# Tuning a minibinder against an Actinomycetes DNA-methyltransferase

The target is a DNA-methyltransferase from Actinomycetes, or possibly one domain of it.

Target sequence: MVTTDEQIERVRELVASVPAGRVATYGDIAGAAGLSSARTVGWIMRTDSADLPWHRVVPASGRPASHLARRQLARLELEGVPISGDRIDLTRARHRFPPGSGEHGGEPRADDE

Starting minibinder: SMTEEEKLIEKFKPFAVEFISEQMKKKKLSEEQKKILNDSKKEILEAGPDDVYYYVANASTVMGDDSLDYAMDEFFENN

Structure prediction before any mutation:
């Protein structure tokens, strides 16, 4: 696997864009970055994420790794992410990355009142 | 509906568990670190394909080096 500076910066930008109250998975970030594998995201998150909202990047299962769970869940709860027991409710909190290149696709144009 | 990468991830899981177990025999680890790594092995085995890398990164952090990351890269390069 080859990781370029451009891939690192794109992944970092995507992670930085996840707003408080929302979460994303490694797979979500890989897809938005155009990467074929979330393995690259995992490496970048381990090596180059200390200044990023890494607590908003979560497993799809909603169950953080056991040794991080209290810290990660506490930060997410303070931001308003719905948590049930030790599990993050991704159905309610999952961030949707916008399509690239300045298009405003996916958002309703106007209220169809 | 598994992709080729998803199939390789399922093959990687038992390899990763065995690698972690071998590292635990070699490393001087506290009882807490050992408990976390045993939990990590279970988490890796049970992970969906998108989540395996999240749990691998956590296990690598507990082991305190990049050996699992390099073993993972070698596994995917050779398979």
């Amino acid at each position: 696997m080859v990781t370029t500076d451009e891939q690192i910066e794109r992944v970092r930008e995507l992670v930085a864009s996840v707003p408080a109250g929302r979460v994303a998975t490694y797979g979500d970030i890989a897809g938005a970055a155009g990467l074929s594998s979330a393995r690259t995201v995992g490496w970048i998150m381990r090596t180059d994420s200390a200044d990023l909202p890494w607590h908003r990047v979560v497993p799809a299962s909603g169950r953080p790794a056991s040794h991080l769970a209290r810290r990660q869940l506490a930060r997410l709860e303070l931001e308003g992410v719905p948590i049930s027991g030790d599990r993050i409710d991704l159905t309610r909190a999952r961030h949707r990355f916008p399509p690239g290149s300045g298009e405003h696709g996916g958002e309703p144009r106007a209220d169809d009142e | 509906s598994m992709t080729e990468e998803e199939k390789l991830i399922e093959k990687f899981k038992p390899f990763a568990v065995e690698f972690i177990s071998e590292q635990m025999k070699k490393k001087k680890l506290s009882e807490e670190q050992k408990k976390i790594l045993n939990d990590s092995k279970k988490e890796i085995l049970e992970a969906g394909p998108d989540d395996v890398y999240y749990y691998v990164a956590n296990a690598s952090t507990v082991m305190g080096d990049d050996s699992l990351d390099y073993a993972m890269d070698e596994f995917f390069e050779n398979n």

All structures and binding changes described here come from computational prediction, and none has been measured.

## Round 1: What does Tyr54→Phe + Asp65→Thr do to the binder?

Prediction: A large loss of affinity, so the starting sequence remains the working design. Binder Tyr54, on helix 3, hydrogen-bonds to the target's Gln72 and Ala65 backbone. Phenylalanine keeps the ring packing but has no hydroxyl for those bonds, a plausible source of the loss. Binder loop position 65 only grazes target Arg46 either way, though its replacement may also contribute.

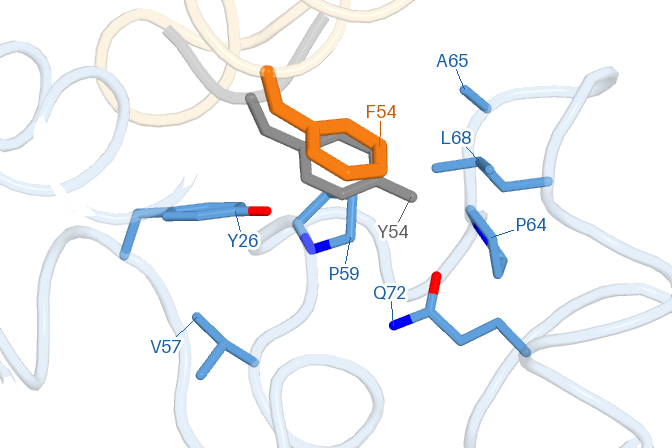
Tyr54→Phe near target Tyr26, Ala65 and Gln72, with the old side chain gray, the new one orange and target residues blue. In every panel, a dashed line is a polar contact in that particular model; a bond that most other predictions lack is treated as absent in the text.

## Round 2: How does Ala57→Thr + Asp69→Pro fare?

Prediction: The pair is expected to enhance affinity and enters the working design. On helix 3, binder Thr57 keeps alanine's contact with target Arg46 and also reaches Tyr26 and Gly42. On helix 4, binder Pro69 gives up a salt bridge to target Arg46 but stays against Trp43, which binder Tyr70 and Asp73 now engage too. The broader packing may outweigh the lost charge pair.

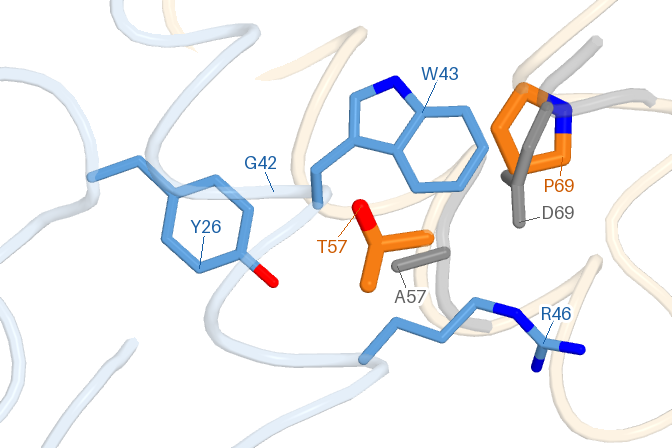
Ala57→Thr + Asp69→Pro with target Tyr26, Gly42, Trp43 and Arg46.

## Round 3: What follows from Thr61→Gln + Pro69→Arg?

Prediction: The modelled interaction gets much weaker, and neither replacement is kept. Binder Arg69 abandons proline's contact with target Trp43 and brings a positive charge close to target Arg46, suggesting repulsion. Binder position 61, on helix 3, merely shifts a glancing contact from target Arg46 to His67.

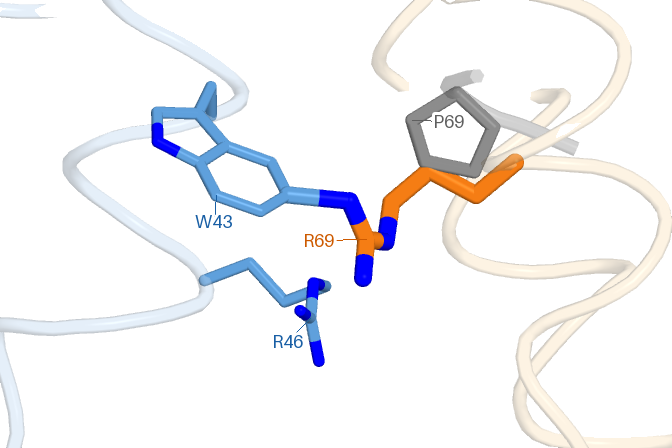
Pro69→Arg beside target Trp43 and Arg46.

## Round 4: What about Asp51→Gln + Thr61→Tyr?

Prediction: This is expected to reduce affinity sharply, so the working design stands. The binder's loop residue Asp51 hydrogen-bonds to the backbone of target Ala60 and Ser61, a job well suited to a short carboxylate. The longer, neutral glutamine loses both bonds and the contact with target Pro59. Binder Tyr61 gains a bond to the target's Met45 backbone and rests against Arg46, apparently without compensating.

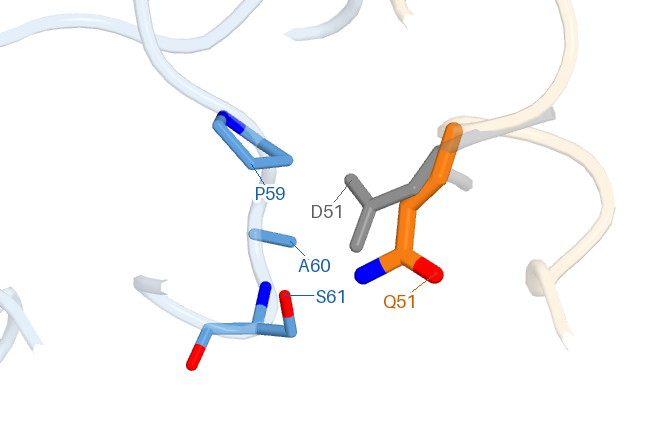
Asp51→Gln at target Pro59, Ala60 and Ser61.

## Round 5: Where does Asn58→His + Tyr70→Glu lead?

Prediction: A predicted gain, and both replacements carry forward. Binder position 58, on helix 3, still lies against target Ala65 and Leu68, while position 70, on helix 4, still meets target Trp43. These unchanged contacts do not explain the improvement.

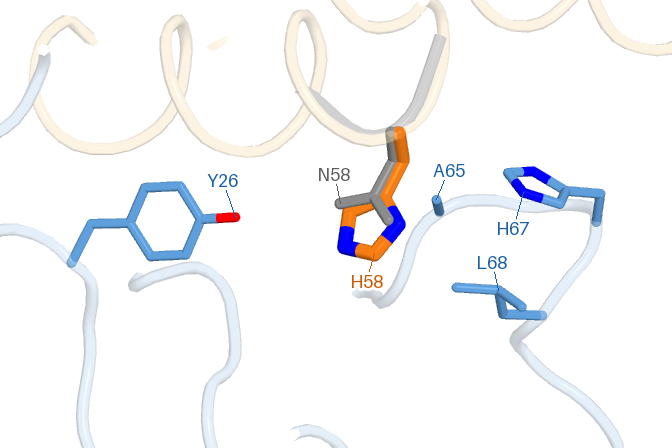
Asn58→His among target Ala65, His67 and Leu68.

## Round 6: How does binding respond to Glu43→Gln + Asp66→Glu?

Prediction: The predicted effect is strongly negative, and the pair is dropped. On helix 2, binder Gln43 trades a hydrogen bond with the target's Ser66 side chain for one with the Pro64 backbone. In the binder loop, Glu66 preserves the salt bridge to target Arg46 but loses contact with Trp43. Binder Tyr53 also shifts off target Tyr26 and Ala38. Conservative replacements may thus disturb the wider fit, though neither can be singled out.

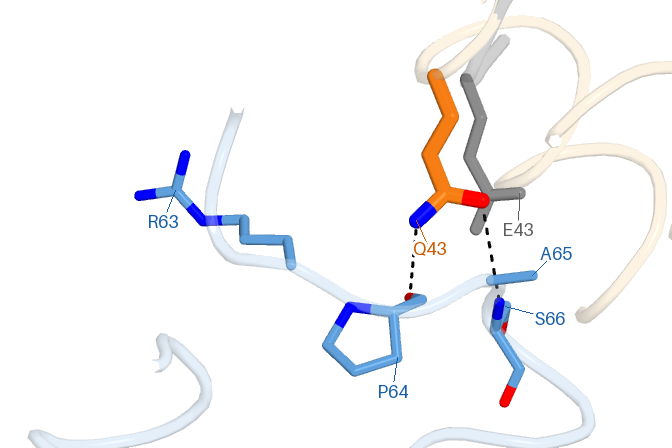
Glu43→Gln alongside target Pro64, Ala65 and Ser66.

## Round 7: What is the effect of Tyr54→Phe + Asp73→Glu?

Prediction: The pair is predicted to weaken binding and is set aside. Binder Phe54 retains the ring contacts but forfeits the bond to the target's Ala65 backbone. On helix 4, binder Glu73 keeps the salt bridge to target Arg39 while losing the hydrogen bond to Trp43. Together with round 1, this suggests that the tyrosine hydroxyl matters, without isolating it.

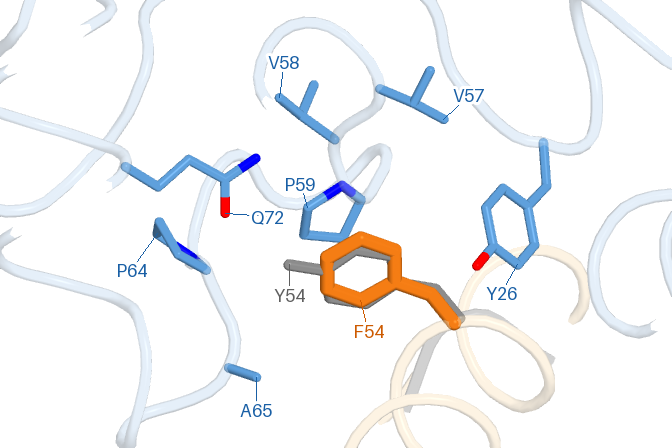
Tyr54→Phe surrounded by target Tyr26, Val58, Pro59, Pro64 and Ala65.

## Round 8: What happens with Tyr54→Glu + Glu70→Ser + Met72→Tyr?

Prediction: A large predicted loss leaves the working design as it is. Beforehand, binder Tyr54 nestles among target Tyr26, Val58, Pro59, Pro64 and Ala65, while binder Glu70 and Met72 touch target Trp43 and Arg39, respectively. The variant cannot be placed reliably, so its contacts are unknown. Putting a charge into the largely nonpolar site around binder position 54 is one likely problem.

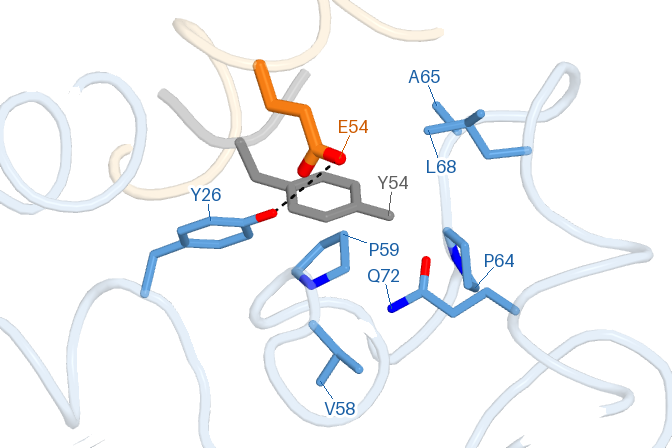
Tyr54→Glu with target Tyr26, Val58, Pro59, Pro64 and Ala65.

## Round 9: How does Ile36→Tyr + Tyr53→Phe compare?

Prediction: Expected affinity is about the same, and the pair is not adopted. On helix 2, binder Tyr36 adds target Ser66 to the existing His67 contact. On helix 3, binder Phe53 loses target Tyr26 but stays against Ala38 and Arg39. The gains and losses may cancel, or each may matter little.

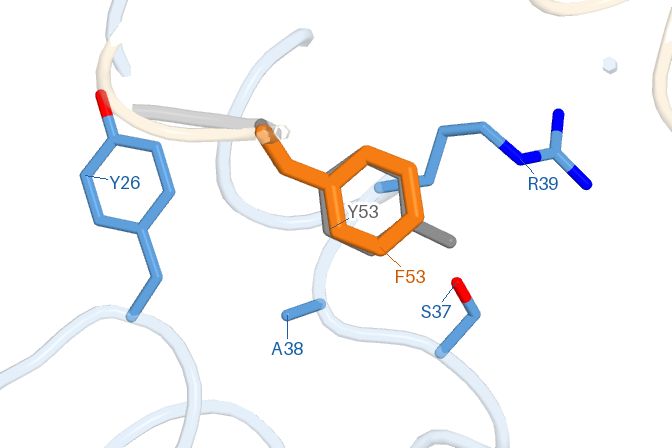
Tyr53→Phe near target Tyr26, Ala38 and Arg39.

## Round 10: What comes of Tyr54→Leu + Val62→Thr?

Prediction: Modelled binding becomes far weaker, so both are discarded. Leucine is hydrophobic but lacks the flat ring of binder Tyr54 and its bond to the target's Ala65 backbone. Threonine adds a polar group where binder Val62, on helix 3, meets target His67. No dependable bound arrangement emerges, so it is only an inference that position 54 needs more than hydrophobicity.

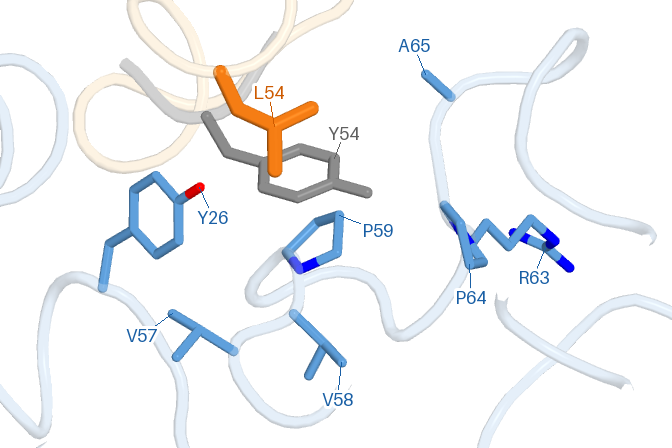
Tyr54→Leu amid target Tyr26, Pro59, Pro64 and Ala65.

## Round 11: Does Glu5→Arg + Glu70→Phe change binding?

Prediction: The predicted effect is roughly neutral, and the working design stays. Binder position 5, on helix 1, hydrogen-bonds to target Ser37 with either charge, as a serine hydroxyl can both donate and accept. Binder Phe70 only brushes target Trp43, where glutamate sits more snugly, so an aromatic ring does not automatically stack with its neighbour.

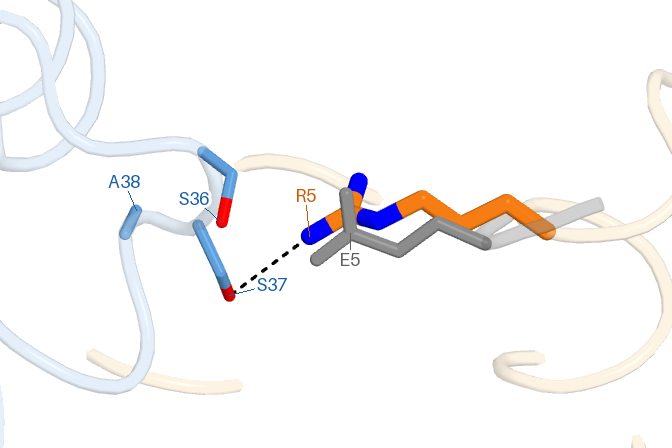
Glu5→Arg next to target Ser36, Ser37 and Ala38.

## Round 12: What does Asp39→Thr + Tyr55→Trp bring?

Prediction: It is expected to reduce affinity and is not kept. Binder Tyr55, on helix 3, touches target Pro59 and Ala65 and hydrogen-bonds to Ser61 and the Arg63 backbone. Tryptophan retains only the Ala65 contact, probably because its bulkier ring cannot reproduce that geometry. Binder position 39, on helix 2, skims target Ser66 before and after.

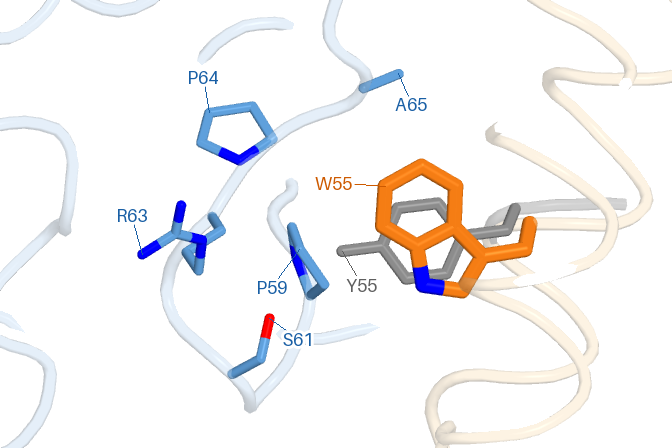
Tyr55→Trp with target Pro59, Ser61, Arg63 and Ala65.

## Round 13: How does Ile36→Leu + Asp66→Ser play out?

Prediction: The modelled interaction holds about steady, and neither replacement carries forward. Binder Ser66 substitutes a hydrogen bond for the salt bridge to target Arg46 and loses contact with Trp43. Binder Leu36 keeps target His67 and also reaches the target's Ser66. A neutral polar partner may suffice for target Arg46, unless the added contacts mask a cost.

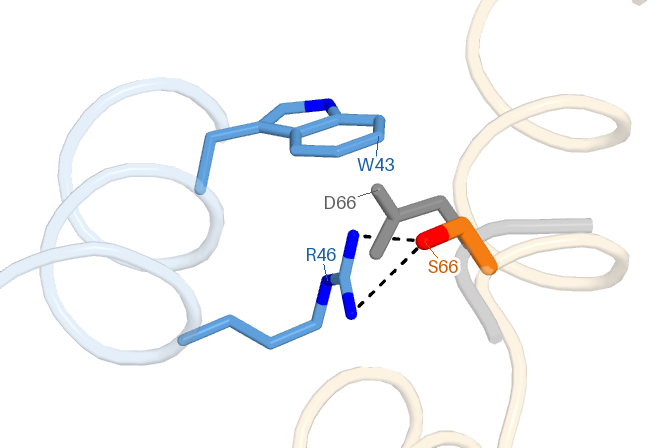
Asp66→Ser beside target Trp43 and Arg46.

## Round 14: What results from Asp73→Ser + Phe76→Lys?

Prediction: The pair is predicted to weaken binding greatly and is rejected. Binder Asp73 forms a salt bridge with target Arg39 and hydrogen-bonds to Trp43 and the Met1 backbone, whereas serine hardly reaches Arg39. Further along helix 4, binder Phe76 leans on the same arginine, and lysine puts a like charge there. Lost attraction and added repulsion probably compound each other.

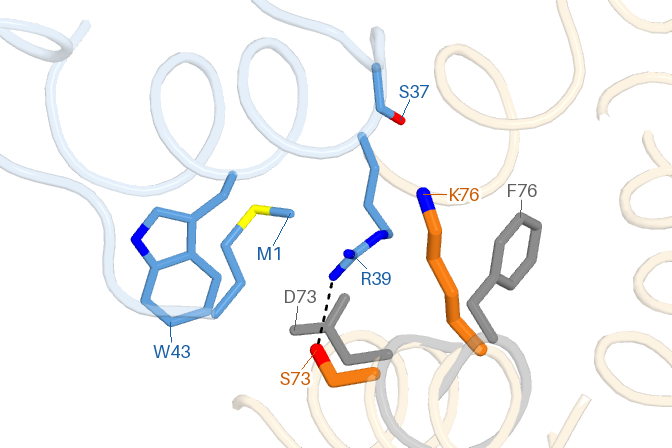
Asp73→Ser + Phe76→Lys near target Met1, Arg39 and Trp43.

## Round 15: What about Glu43→Leu + Thr57→Phe + Asp73→Glu?

Prediction: Computed affinity is essentially unchanged, as is the working design. Binder Leu43 exchanges hydrogen bonds to target Ser66 for contact with Arg63. Binder Phe57 loses target Tyr26 and a bond to the Gly42 backbone, but spreads across Gly42, Trp43 and Arg46. Binder Glu73 keeps both the salt bridge to target Arg39 and the bond to Trp43, suggesting that either acid can serve.

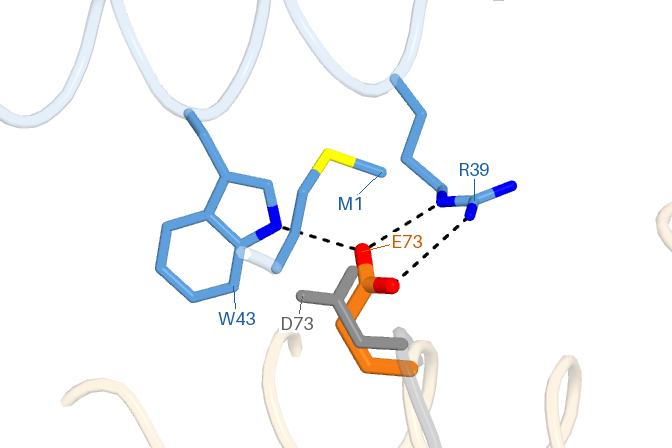
Asp73→Glu with target Met1, Arg39 and Trp43.

## Round 16: How does Tyr53→Phe + His58→Asn + Pro69→Met fare?

Prediction: The predicted effect is positive, and all three join the working design. Binder Phe53 again loses target Tyr26 while holding Ala38 and Arg39, and the restored Asn58 keeps target Ala65 and Leu68. Binder Met69, like proline, sits against target Trp43. Its flexible, sulfur-containing side chain may fit the indole better, but the contacts do not reveal which replacement helps.

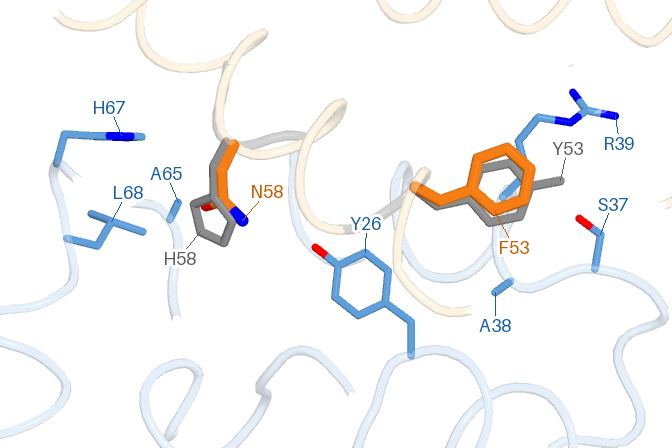
Tyr53→Phe + His58→Asn with target Tyr26, Ala38, Arg39, Ala65 and Leu68.

## Round 17: What does Val62→Asp + Asp73→Trp do?

Prediction: A predicted loss, so neither is retained. Binder Asp62 stays against target His67 and adds a hydrogen bond to it. Binder Trp73 covers target Met1, Arg39, Thr40 and Trp43, but sacrifices the Arg39 salt bridge and the Trp43 hydrogen bond. Extra surface may be a poor substitute for those polar links, though the new charge at binder position 62 could also cost something.

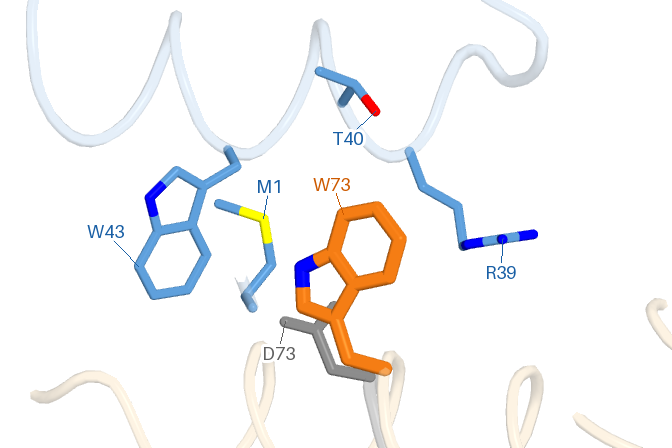
Asp73→Trp against target Met1, Arg39, Thr40 and Trp43.

## What does this target want from a binder?

The best design overall is the working design from round 16, predicted to bind far more strongly than the start. Its net change is Tyr53→Phe + Ala57→Thr + Asp69→Met + Tyr70→Glu.

Final minibinder: SMTEEEKLIEKFKPFAVEFISEQMKKKKLSEEQKKILNDSKKEILEAGPDDVFYYVTNASTVMGDDSLMEAMDEFFENN

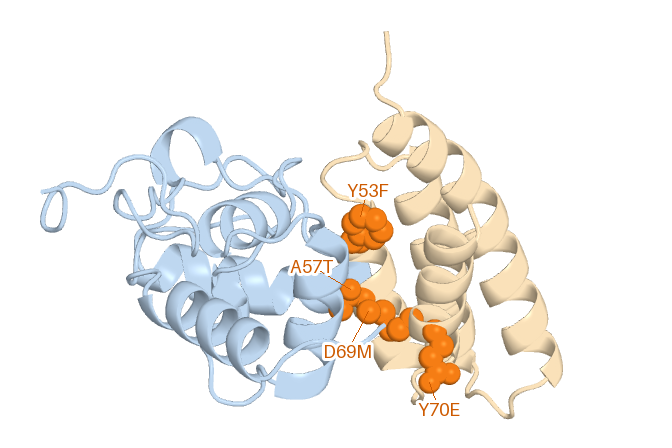
The whole final complex, with the target pale blue, the binder pale orange and side chains that differ from the start as orange spheres.

Because the replacements come in groups, preferences at single positions are inferences. Against the target loop from Val58 to Ala65, the predictions favor binder Asp51, Tyr54 and Tyr55: a short acid that bonds to the backbone, and two rings that combine packing with hydroxyl hydrogen bonds. Every variant that alters one of them has lower predicted affinity.

Along the target helix bearing Arg39, Trp43 and Arg46, the predictions favor an acid at binder position 73, with Phe53, Met72 and Phe76 around target Arg39. Binder Thr57 and a nonpolar residue at 69 accompany predicted gains, as does Glu70 beside target Trp43. A short polar residue at binder position 66, aspartate or serine, appears to suit target Arg46. Binder positions 5 and 36 look more permissive.

The predictions argue against putting positive charges next to target Arg39 or Arg46, removing the binder's acids at 51 and 73, or exchanging its tyrosines at 54 and 55, even for other aromatic rings.